User: The target surface this nanobody covers is mostly helix, bordered by a strand and loops, on cob(I)yrinic acid a,c-diamide adenosyltransferase from Eubacteriales. Here are the two sequences, numbered along each chain as shown.
Target: MNKGMIHIYCGNGKGKTTAAVGLCARFAGSGKNALFAYFLKGQNSSEIPSLQKLGVTIIKPVQPKKFIPYMNEWELAECKQAQRLCIREITDLLKTGEYGMLVLDEILDAVSLNIIEETDVLSIIKNYPDTEVVLTGRNPSPALADIADYISRIEPVRHPYEKGISARLGIEY
Starting nanobody: QVQLQESGGGLVQAGGSLRLSCAVSGIFEKINFWYWYRQAPGKQRELVAIIGITLSTEYADSAKGRFTISRDNTKNTVYLQMDNLKPEDTAVYYCNAQTVFDGYWGQGTQVTVSS

In silico complex, binder last:
């Protein structure tokens, strides 16, 4: 593979992270190294131990305890610092040349909420053109949508939440 | 049982220096991120510095240029070098070790900077 492609899994439906995890597992199964980074993840996800067993490198900063609109100035600054350090960690690991895939889970939301600078994401893509890059979140910015090779939009047709069923271990998280 | 032990706090005159250490024992997971927090009397706990596994760092504005975070993975230890200390740096300093799954807190060490 001479050049990595850019994938976006977006939309309001369930399955964006699951699709990225599935693609990452396939990539790892090909014998190549993948880096999976979580942004704004409030809860541990049950796929993480499985990805680690596949040899996937996980980056997950401290979890925010509140939704961003409810954060005070100090909590927001801490959240930004932790998420932005994650970007520098990713860059340092990519410089080794050891990783063929990078998954940025919920990065589109981090960008839209100004937690992560869009230019930092664009720079990673530009500077590491041989790396397959996977972005997930609700809506890509116009710039990110413009550079993507794959865009898959997942929309809910039906969801158990409408019947009062909460998130379940091993399914939603 | 995971235990974190801070050390190196104490009383210092303004303009002086201190080096805090925090060692963890009983942990079998890789520590991805180390954090230093501080809490002054009557104030909220605030982040001071972060260091990741690649040794990349992030600092609060109040700490930039004066404080340096470092880590020694062979000793499972994080350090905070604090230079040019000011009375407003007086606080209890806490370390936090964050794995992929869990975060662990130390009990804190007092730093007092006199005028």
């Amino acid at each position: 593979m001479n050049k990595g492609m850019i994938h976006i899994y977006c939309g309001n439906g369930k399955g964006k992270t699951t699709a990225a995890v599935g693609l990452c597992a396939r990539f790892a199964g090909s014998g190549k190294n993948a880096l999976f980074a979580y942004f704004l993840k409030g809860q541990n996800s049950s796929e993480i131990p499985s990805l680690q067993k596949l040899g996937v490198t996980i980056i997950k900063p401290v979890q925010p305890k509140k939704f961003i609109p409810y954060m005070n100035e100090w909590e927001l600054a801490e959240c930004k610092q932790a998420q932005r350090l994650c970007i520098r960690e990713i860059t340092d690991l990519l410089k080794t040349g050891e990783y063929g895939m990078l998954v940025l889970d919920e990065i589109l939301d981090a960008v839209s909420l100004n937690i992560i600078e869009e230019t930092d994401v664009l720079s990673i893509i530009k500077n590491y053109p041989d790396t397959e890059v996977v972005l997930t979140g609700r809506n890509p910015s116009p710039a990110l949508a413009d550079i993507a090779d794959y865009i898959s939009r997942i929309e809910p047709v039906r969801h158990p939440y409408e019947k009062g069923i909460s998130a379940r271990l091993g399914i939603e998280y | 049982q995971v235990q974190l032990q801070e050390s190196g706090g104490g009383l210092v005159q303004a303009g002086g220096s201190l080096r805090l250490s925090c060692a963890v024992s009983g942990i079998f997971e890789k520590i991805n991120f180390w954090y230093w927090y501080r809490q002054a009397p009557g104030k909220q706990r605030e982040l001071v510095a972060i260091i990741g596994i690649t040794l990349s760092t992030e600092y609060a504005d109040s700490a930039k240029g004066r404080f340096t975070i470092s880590r020694d993975n062979t000793k499972n230890t994080v350090y905070l070098q604090m230079d040019n200390l000011k009375p407003e740096d007086t606080a209890v300093y806490y370390c936090n070790a964050q794995t992929v799954f869990d975060g662990y807190w130390g009990q804190g060490t007092q730093v007092t900077v006199s005028s």
What holds them together before anything changes?

Reply: In the model, CDR2 lies along target helix residues Q81, L85, R88, E89 and D92. CDR1 uses binder F33 and Y35 to reach target I59, P61 and V62, while CDR3 covers I48, P49 and I58. The structures and the binding effects discussed here are all computational predictions, not measurements, and would need experiments to confirm them. Each step is judged against the parent sequence, meaning the best design so far.

User: Take CDR2 first. What does S56->P do?

Reply: It is strongly disfavored by the calculation, so the parent sequence stays. S56 hydrogen-bonds to target D92, and proline's side chain cannot form that bond. Proline is also rigid, which may disturb the loop, and the model no longer settles on a reliable placement.

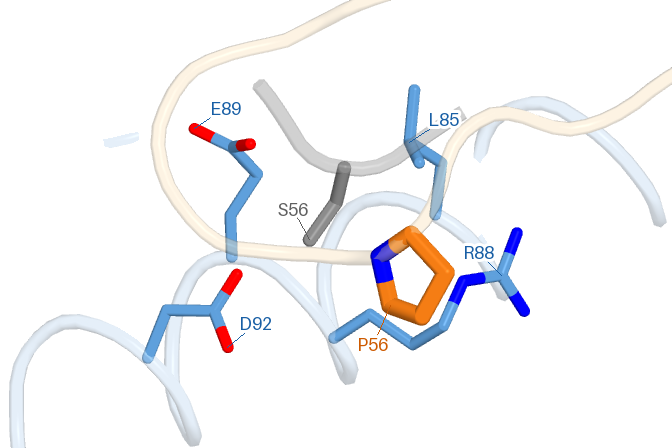
S56->P, with the old side chain gray and the new one orange, laid onto the earlier pose beside target L85, R88, E89 and D92 in blue. These views use one predicted model apiece and draw its polar contacts as dashes; the text follows the consensus of the predictions, so the two can differ.

User: G52 is also in CDR2, near target L85 and E89. What about G52->S?

Reply: This replacement is predicted to be very harmful and is dropped. G52 makes only slight contact with L85 and E89, yet with serine there the binding pose becomes uncertain. A likely reason is that even a small side chain is too much at this spot.

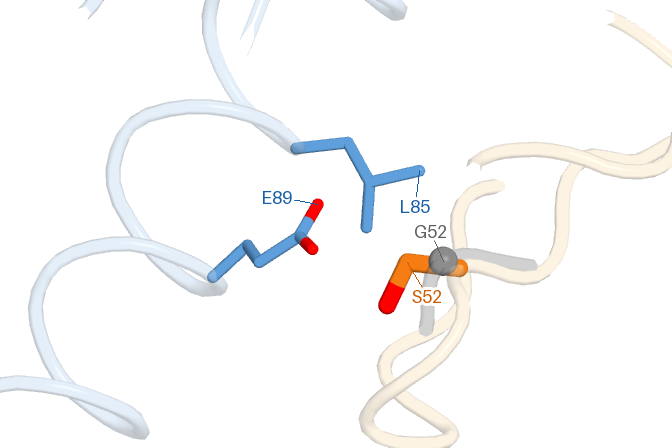
G52->S beside target L85 and E89.

User: And T54->E, in the same loop?

Reply: The calculation strongly disfavors it, and the parent sequence is unchanged. T54 hydrogen-bonds to target E89 and D92 and also touches L93. Glutamate would bring a negative charge to two acidic residues, so repulsion probably explains the loss of a dependable pose.

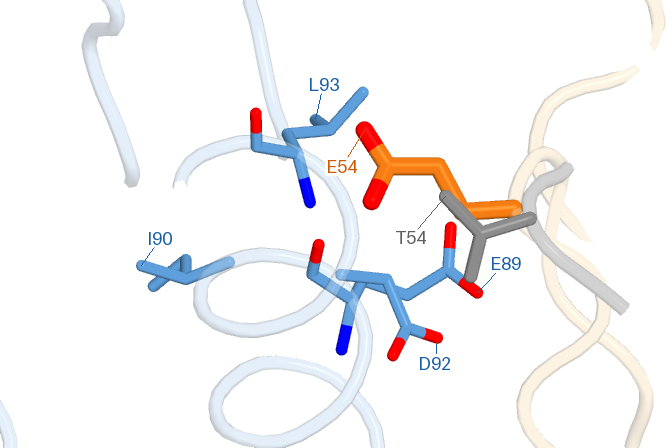
T54->E, laid onto the earlier pose, beside target E89, I90, D92 and L93.

User: The next step pairs S56->L in CDR2 with F101->L in CDR3. How does the pair do?

Reply: Together they are predicted to be helpful, and both enter the parent sequence. L56 gives up the hydrogen bond to target D92 but lies against R88, E89 and D92. L101 keeps its backbone hydrogen bond to N44 and its contact with I48 and P49, losing only Q52. Added nonpolar contact at 56 may help, but the pair cannot show which replacement matters.

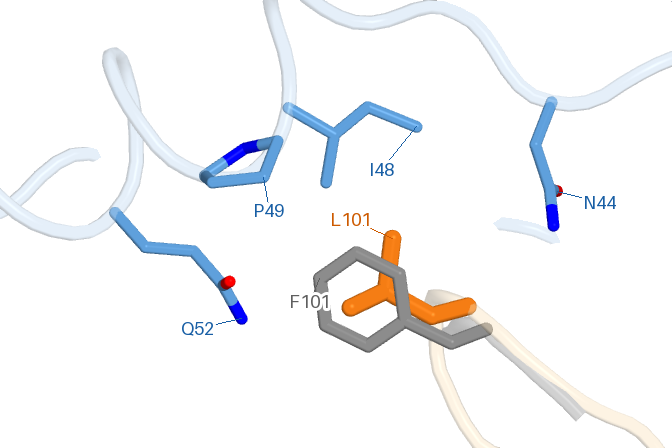
F101->L beside target N44, I48, P49 and Q52.

User: F33 in CDR1 now touches I59, K60, P61, L85, C86 and E89 of the target. Is F33->L tolerated?

Reply: No, it is predicted to be very harmful, and F33 remains. Leucine is also nonpolar, but it is smaller and has no aromatic ring. It probably fills this broad, largely greasy site less well, and the modelled pose is no longer trustworthy.

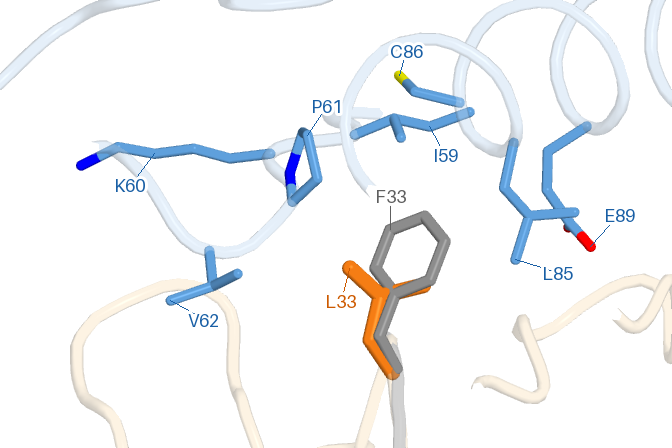
F33->L, laid onto the earlier pose, beside target I59, K60, P61, V62, L85, C86 and E89.

User: In CDR3, V100 rests on target I48 and I58. What happens with V100->A?

Reply: The calculation favors it, so A100 joins the parent sequence. A100 keeps I58 but loses I48. Elsewhere, binder Y37 lets go of target E78, while the backbone of L47 bonds to E78 and Q98 reaches P61. With contacts both lost and gained, they do not settle the matter; a better fit for a smaller side chain is one possibility.

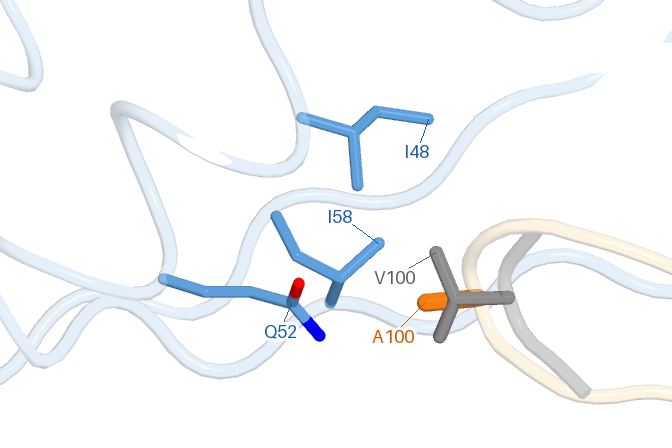
V100->A beside target I48, Q52 and I58.

User: Back to G52, this time with a large aromatic: G52->Y?

Reply: That is predicted to be very harmful, and glycine stays. Tyrosine is far bulkier than glycine, and crowding near target L85 and E89 is the likely trouble. Again no reliable pose emerges.

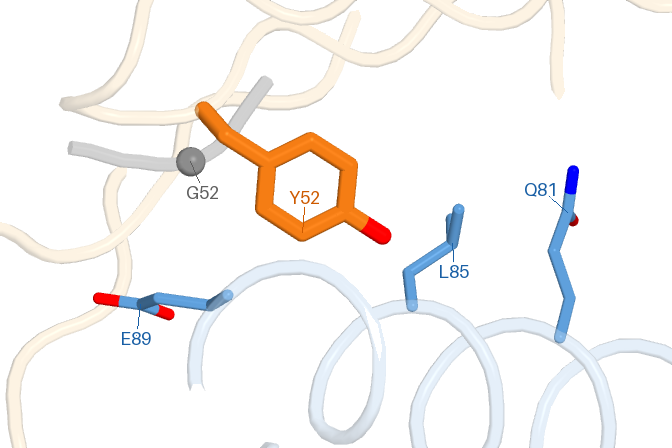
G52->Y beside target Q81, L85 and E89.

User: Could A100->S add something polar in CDR3?

Reply: It does, but the replacement is disfavored by the calculation, and A100 stays. S100 gains a hydrogen bond to target Q52 and still touches I58, and Y37 regains E78. Against that, the L47 bond to E78, the L56 contact with E89 and the Q98 contact with P61 all go. The polar group may suit the nonpolar I58 poorly, though the contacts alone do not prove it.

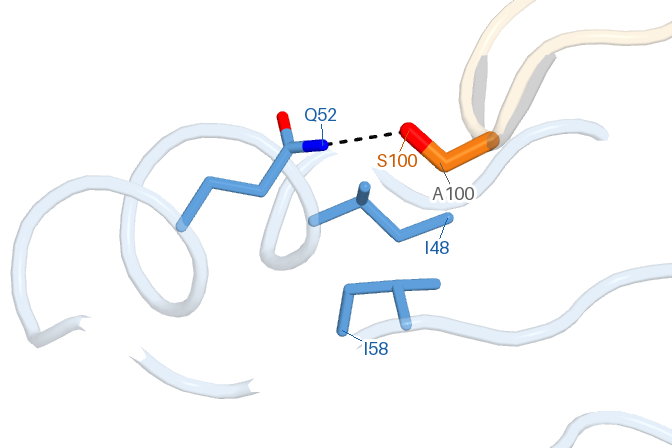
A100->S beside target I48, Q52 and I58.

User: Another double step: Y35->Q in CDR1 and L55->H in CDR2?

Reply: As a pair they are strongly disfavored, and neither is kept. Y35 packs against target V62, and its side chain hydrogen-bonds to V62's backbone; Q35 hardly touches it. Position 55 only grazes E89 before and after. Binder N32 gains a bond to the I58 backbone, but F33 loses K60, and L47 and I50 both lose Q81. Losing the tyrosine's aromatic contact is a plausible cause, though the pair leaves the blame unassigned.

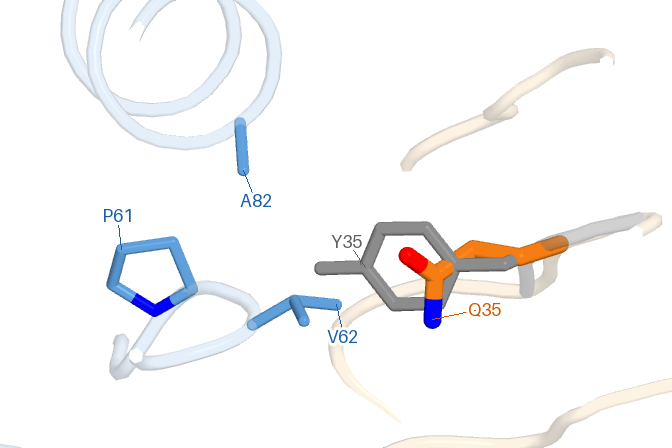
Y35->Q beside target P61, V62 and A82.

User: E58 in CDR2 forms a salt bridge with target R88 and packs on Q81. What of E58->N?

Reply: It is predicted to be very harmful, and E58 stays in the parent sequence. Asparagine is neutral, so the salt bridge disappears, and little contact with Q81 is left. Losing the charge pairing is the likely reason.

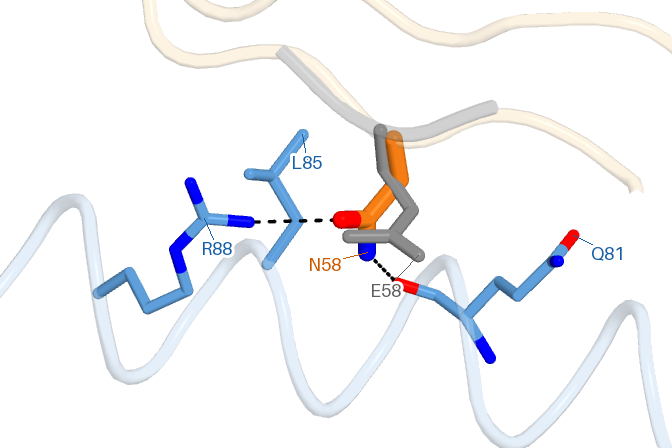
E58->N beside target Q81, L85 and R88.

User: One more at the glycine: G52->P?

Reply: The calculation strongly disfavors this one too, and G52 is retained. Proline is both larger and more rigid than glycine, and either property could disturb the loop beside target L85 and E89. The model finds no dependable placement.

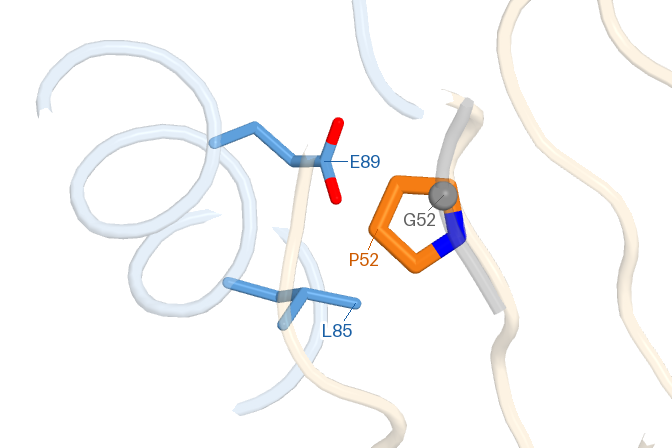
G52->P, laid onto the earlier pose, beside target L85 and E89.

User: In CDR3, what do Q98->T and L101->P do together?

Reply: The two are predicted to be very harmful in combination, and both are dropped. Q98 rests on target P61 and V62, whereas the shorter T98 only brushes K60. P101 keeps the backbone bond to N44 and the contact with I48 but loses P49. Reduced contact probably contributes, without showing which replacement does more damage.

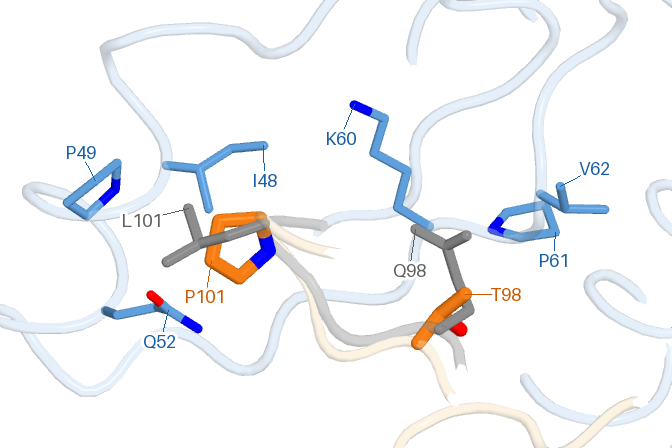
Q98->T and L101->P beside target I48, P49, Q52, K60, P61 and V62.

User: And Y35->E, alone this time?

Reply: It is strongly disfavored by the calculation, so Y35 stays. Glutamate swaps an aromatic side chain for a charged one beside the nonpolar V62 of the target, a likely mismatch. The predicted pose is lost.

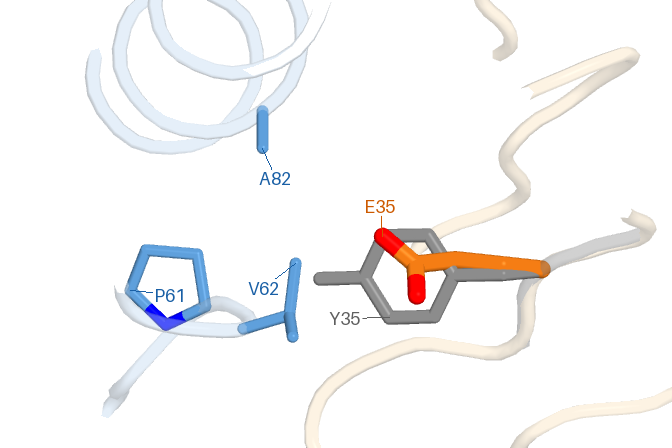
Y35->E, laid onto the earlier pose, beside target P61, V62 and A82.

User: What about E29->Q with N32->L, both in CDR1? E29 has no steady partner, and N32 only skims I58, I59 and K60.

Reply: The pair is favored by the calculation and carried forward. Q29 hydrogen-bonds to target Q52, L32 packs on I59, and the backbone of A100 gains a bond to K60. Matching a nonpolar side chain to I59 may help, but the two contributions are not separated.

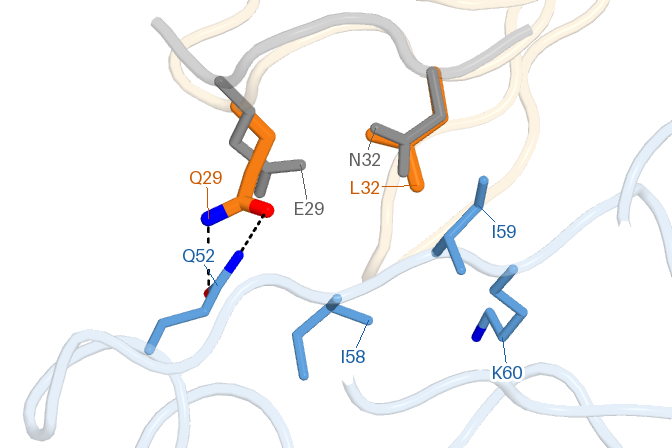
E29->Q and N32->L beside target Q52, I58, I59 and K60.

User: At the end of CDR3, D102->E and G103->H?

Reply: Together they are predicted to be very harmful, and the parent sequence holds. D102 barely meets target N44, and G103 has no steady contact, so the contacts do not explain the result. The larger side chains may disturb the loop, but that is only a guess.

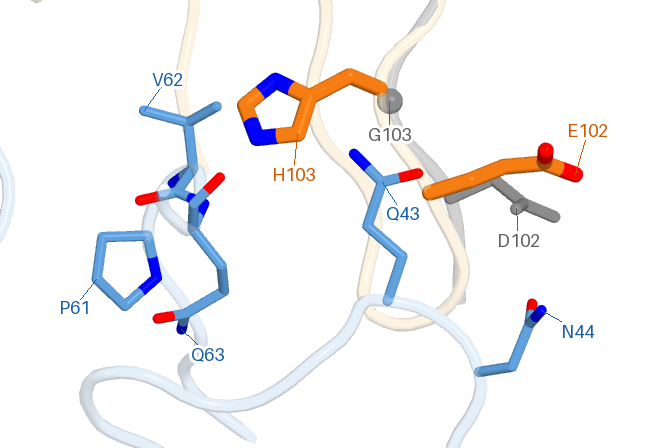
D102->E and G103->H, laid onto the earlier pose, beside target Q43, N44, P61, V62 and Q63.

User: L56 now packs on R88, E89 and D92, with a backbone bond to E89. What does L56->N change?

Reply: It is predicted to be helpful, and N56 replaces L56 in the parent sequence. The backbone bond to E89 remains, and the side chain adds hydrogen bonds to E89 and D92. Contact with D92 is now through that bond, while packing extends to L85. A neutral polar side chain probably suits these acidic neighbors.

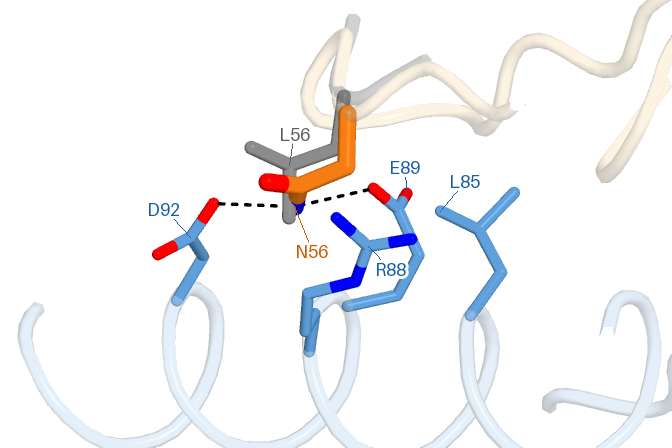
L56->N beside target L85, R88, E89 and D92.

User: Next, F33->S in CDR1 with I50->V in CDR2?

Reply: This pair is strongly disfavored, and neither is adopted. F33 covers I59, K60, P61, L85, C86 and E89, and I50 packs on Q81, A82 and L85. Both new side chains are smaller, and serine is polar, so lost nonpolar contact is the likely problem. The share due to I50->V is unknown.

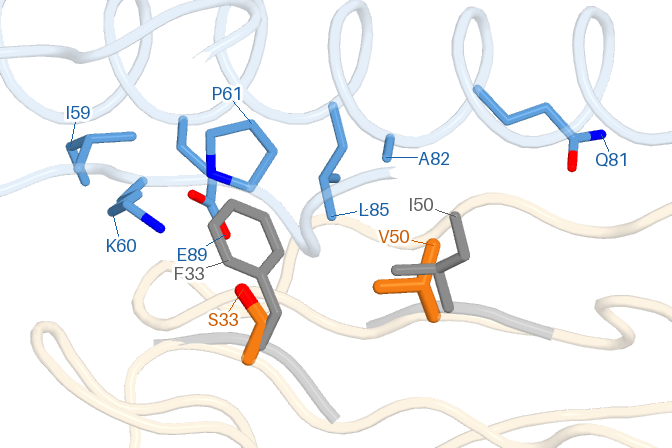
F33->S and I50->V beside target I59, K60, P61, Q81, A82, L85 and E89.

User: Where does that leave the sequence?

Reply: The best design carries E29->Q, N32->L, S56->N, V100->A and F101->L, and the calculation strongly favors it over the start.
Final nanobody: QVQLQESGGGLVQAGGSLRLSCAVSGIFQKILFWYWYRQAPGKQRELVAIIGITLNTEYADSAKGRFTISRDNTKNTVYLQMDNLKPEDTAVYYCNAQTALDGYWGQGTQVTVSS

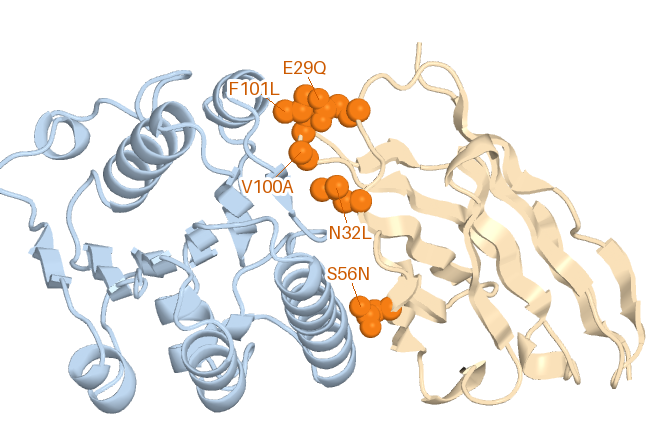
The whole final complex, with the target pale blue, the binder pale orange and the side chains that differ from the start as orange spheres.

User: So what does this target want from a binder?

Reply: The predictions favor a large aromatic at 33, over I59, P61 and L85; leucine fails there alone, and serine fails in a pair. They also favor tyrosine at 35, against V62, over glutamate and, in a pair, glutamine.

Along the acidic stretch of the helix, they favor neutral hydrogen-bonding side chains: T54, not glutamate, and N56, which does better than leucine. Proline at 56 is best avoided. E58 should keep its negative charge for R88, and G52 should stay glycine, since serine, tyrosine and proline all fail.

In CDR3, small and nonpolar is best at 100: alanine outdoes both valine and serine beside I58. L101 sits on I48 and P49, and Q98 on P61 and V62, but both were changed only in pairs, so their separate worth is uncertain. The same doubt covers Q29, L32 and I50. D102 and G103 are safer left alone, though the contacts do not say why.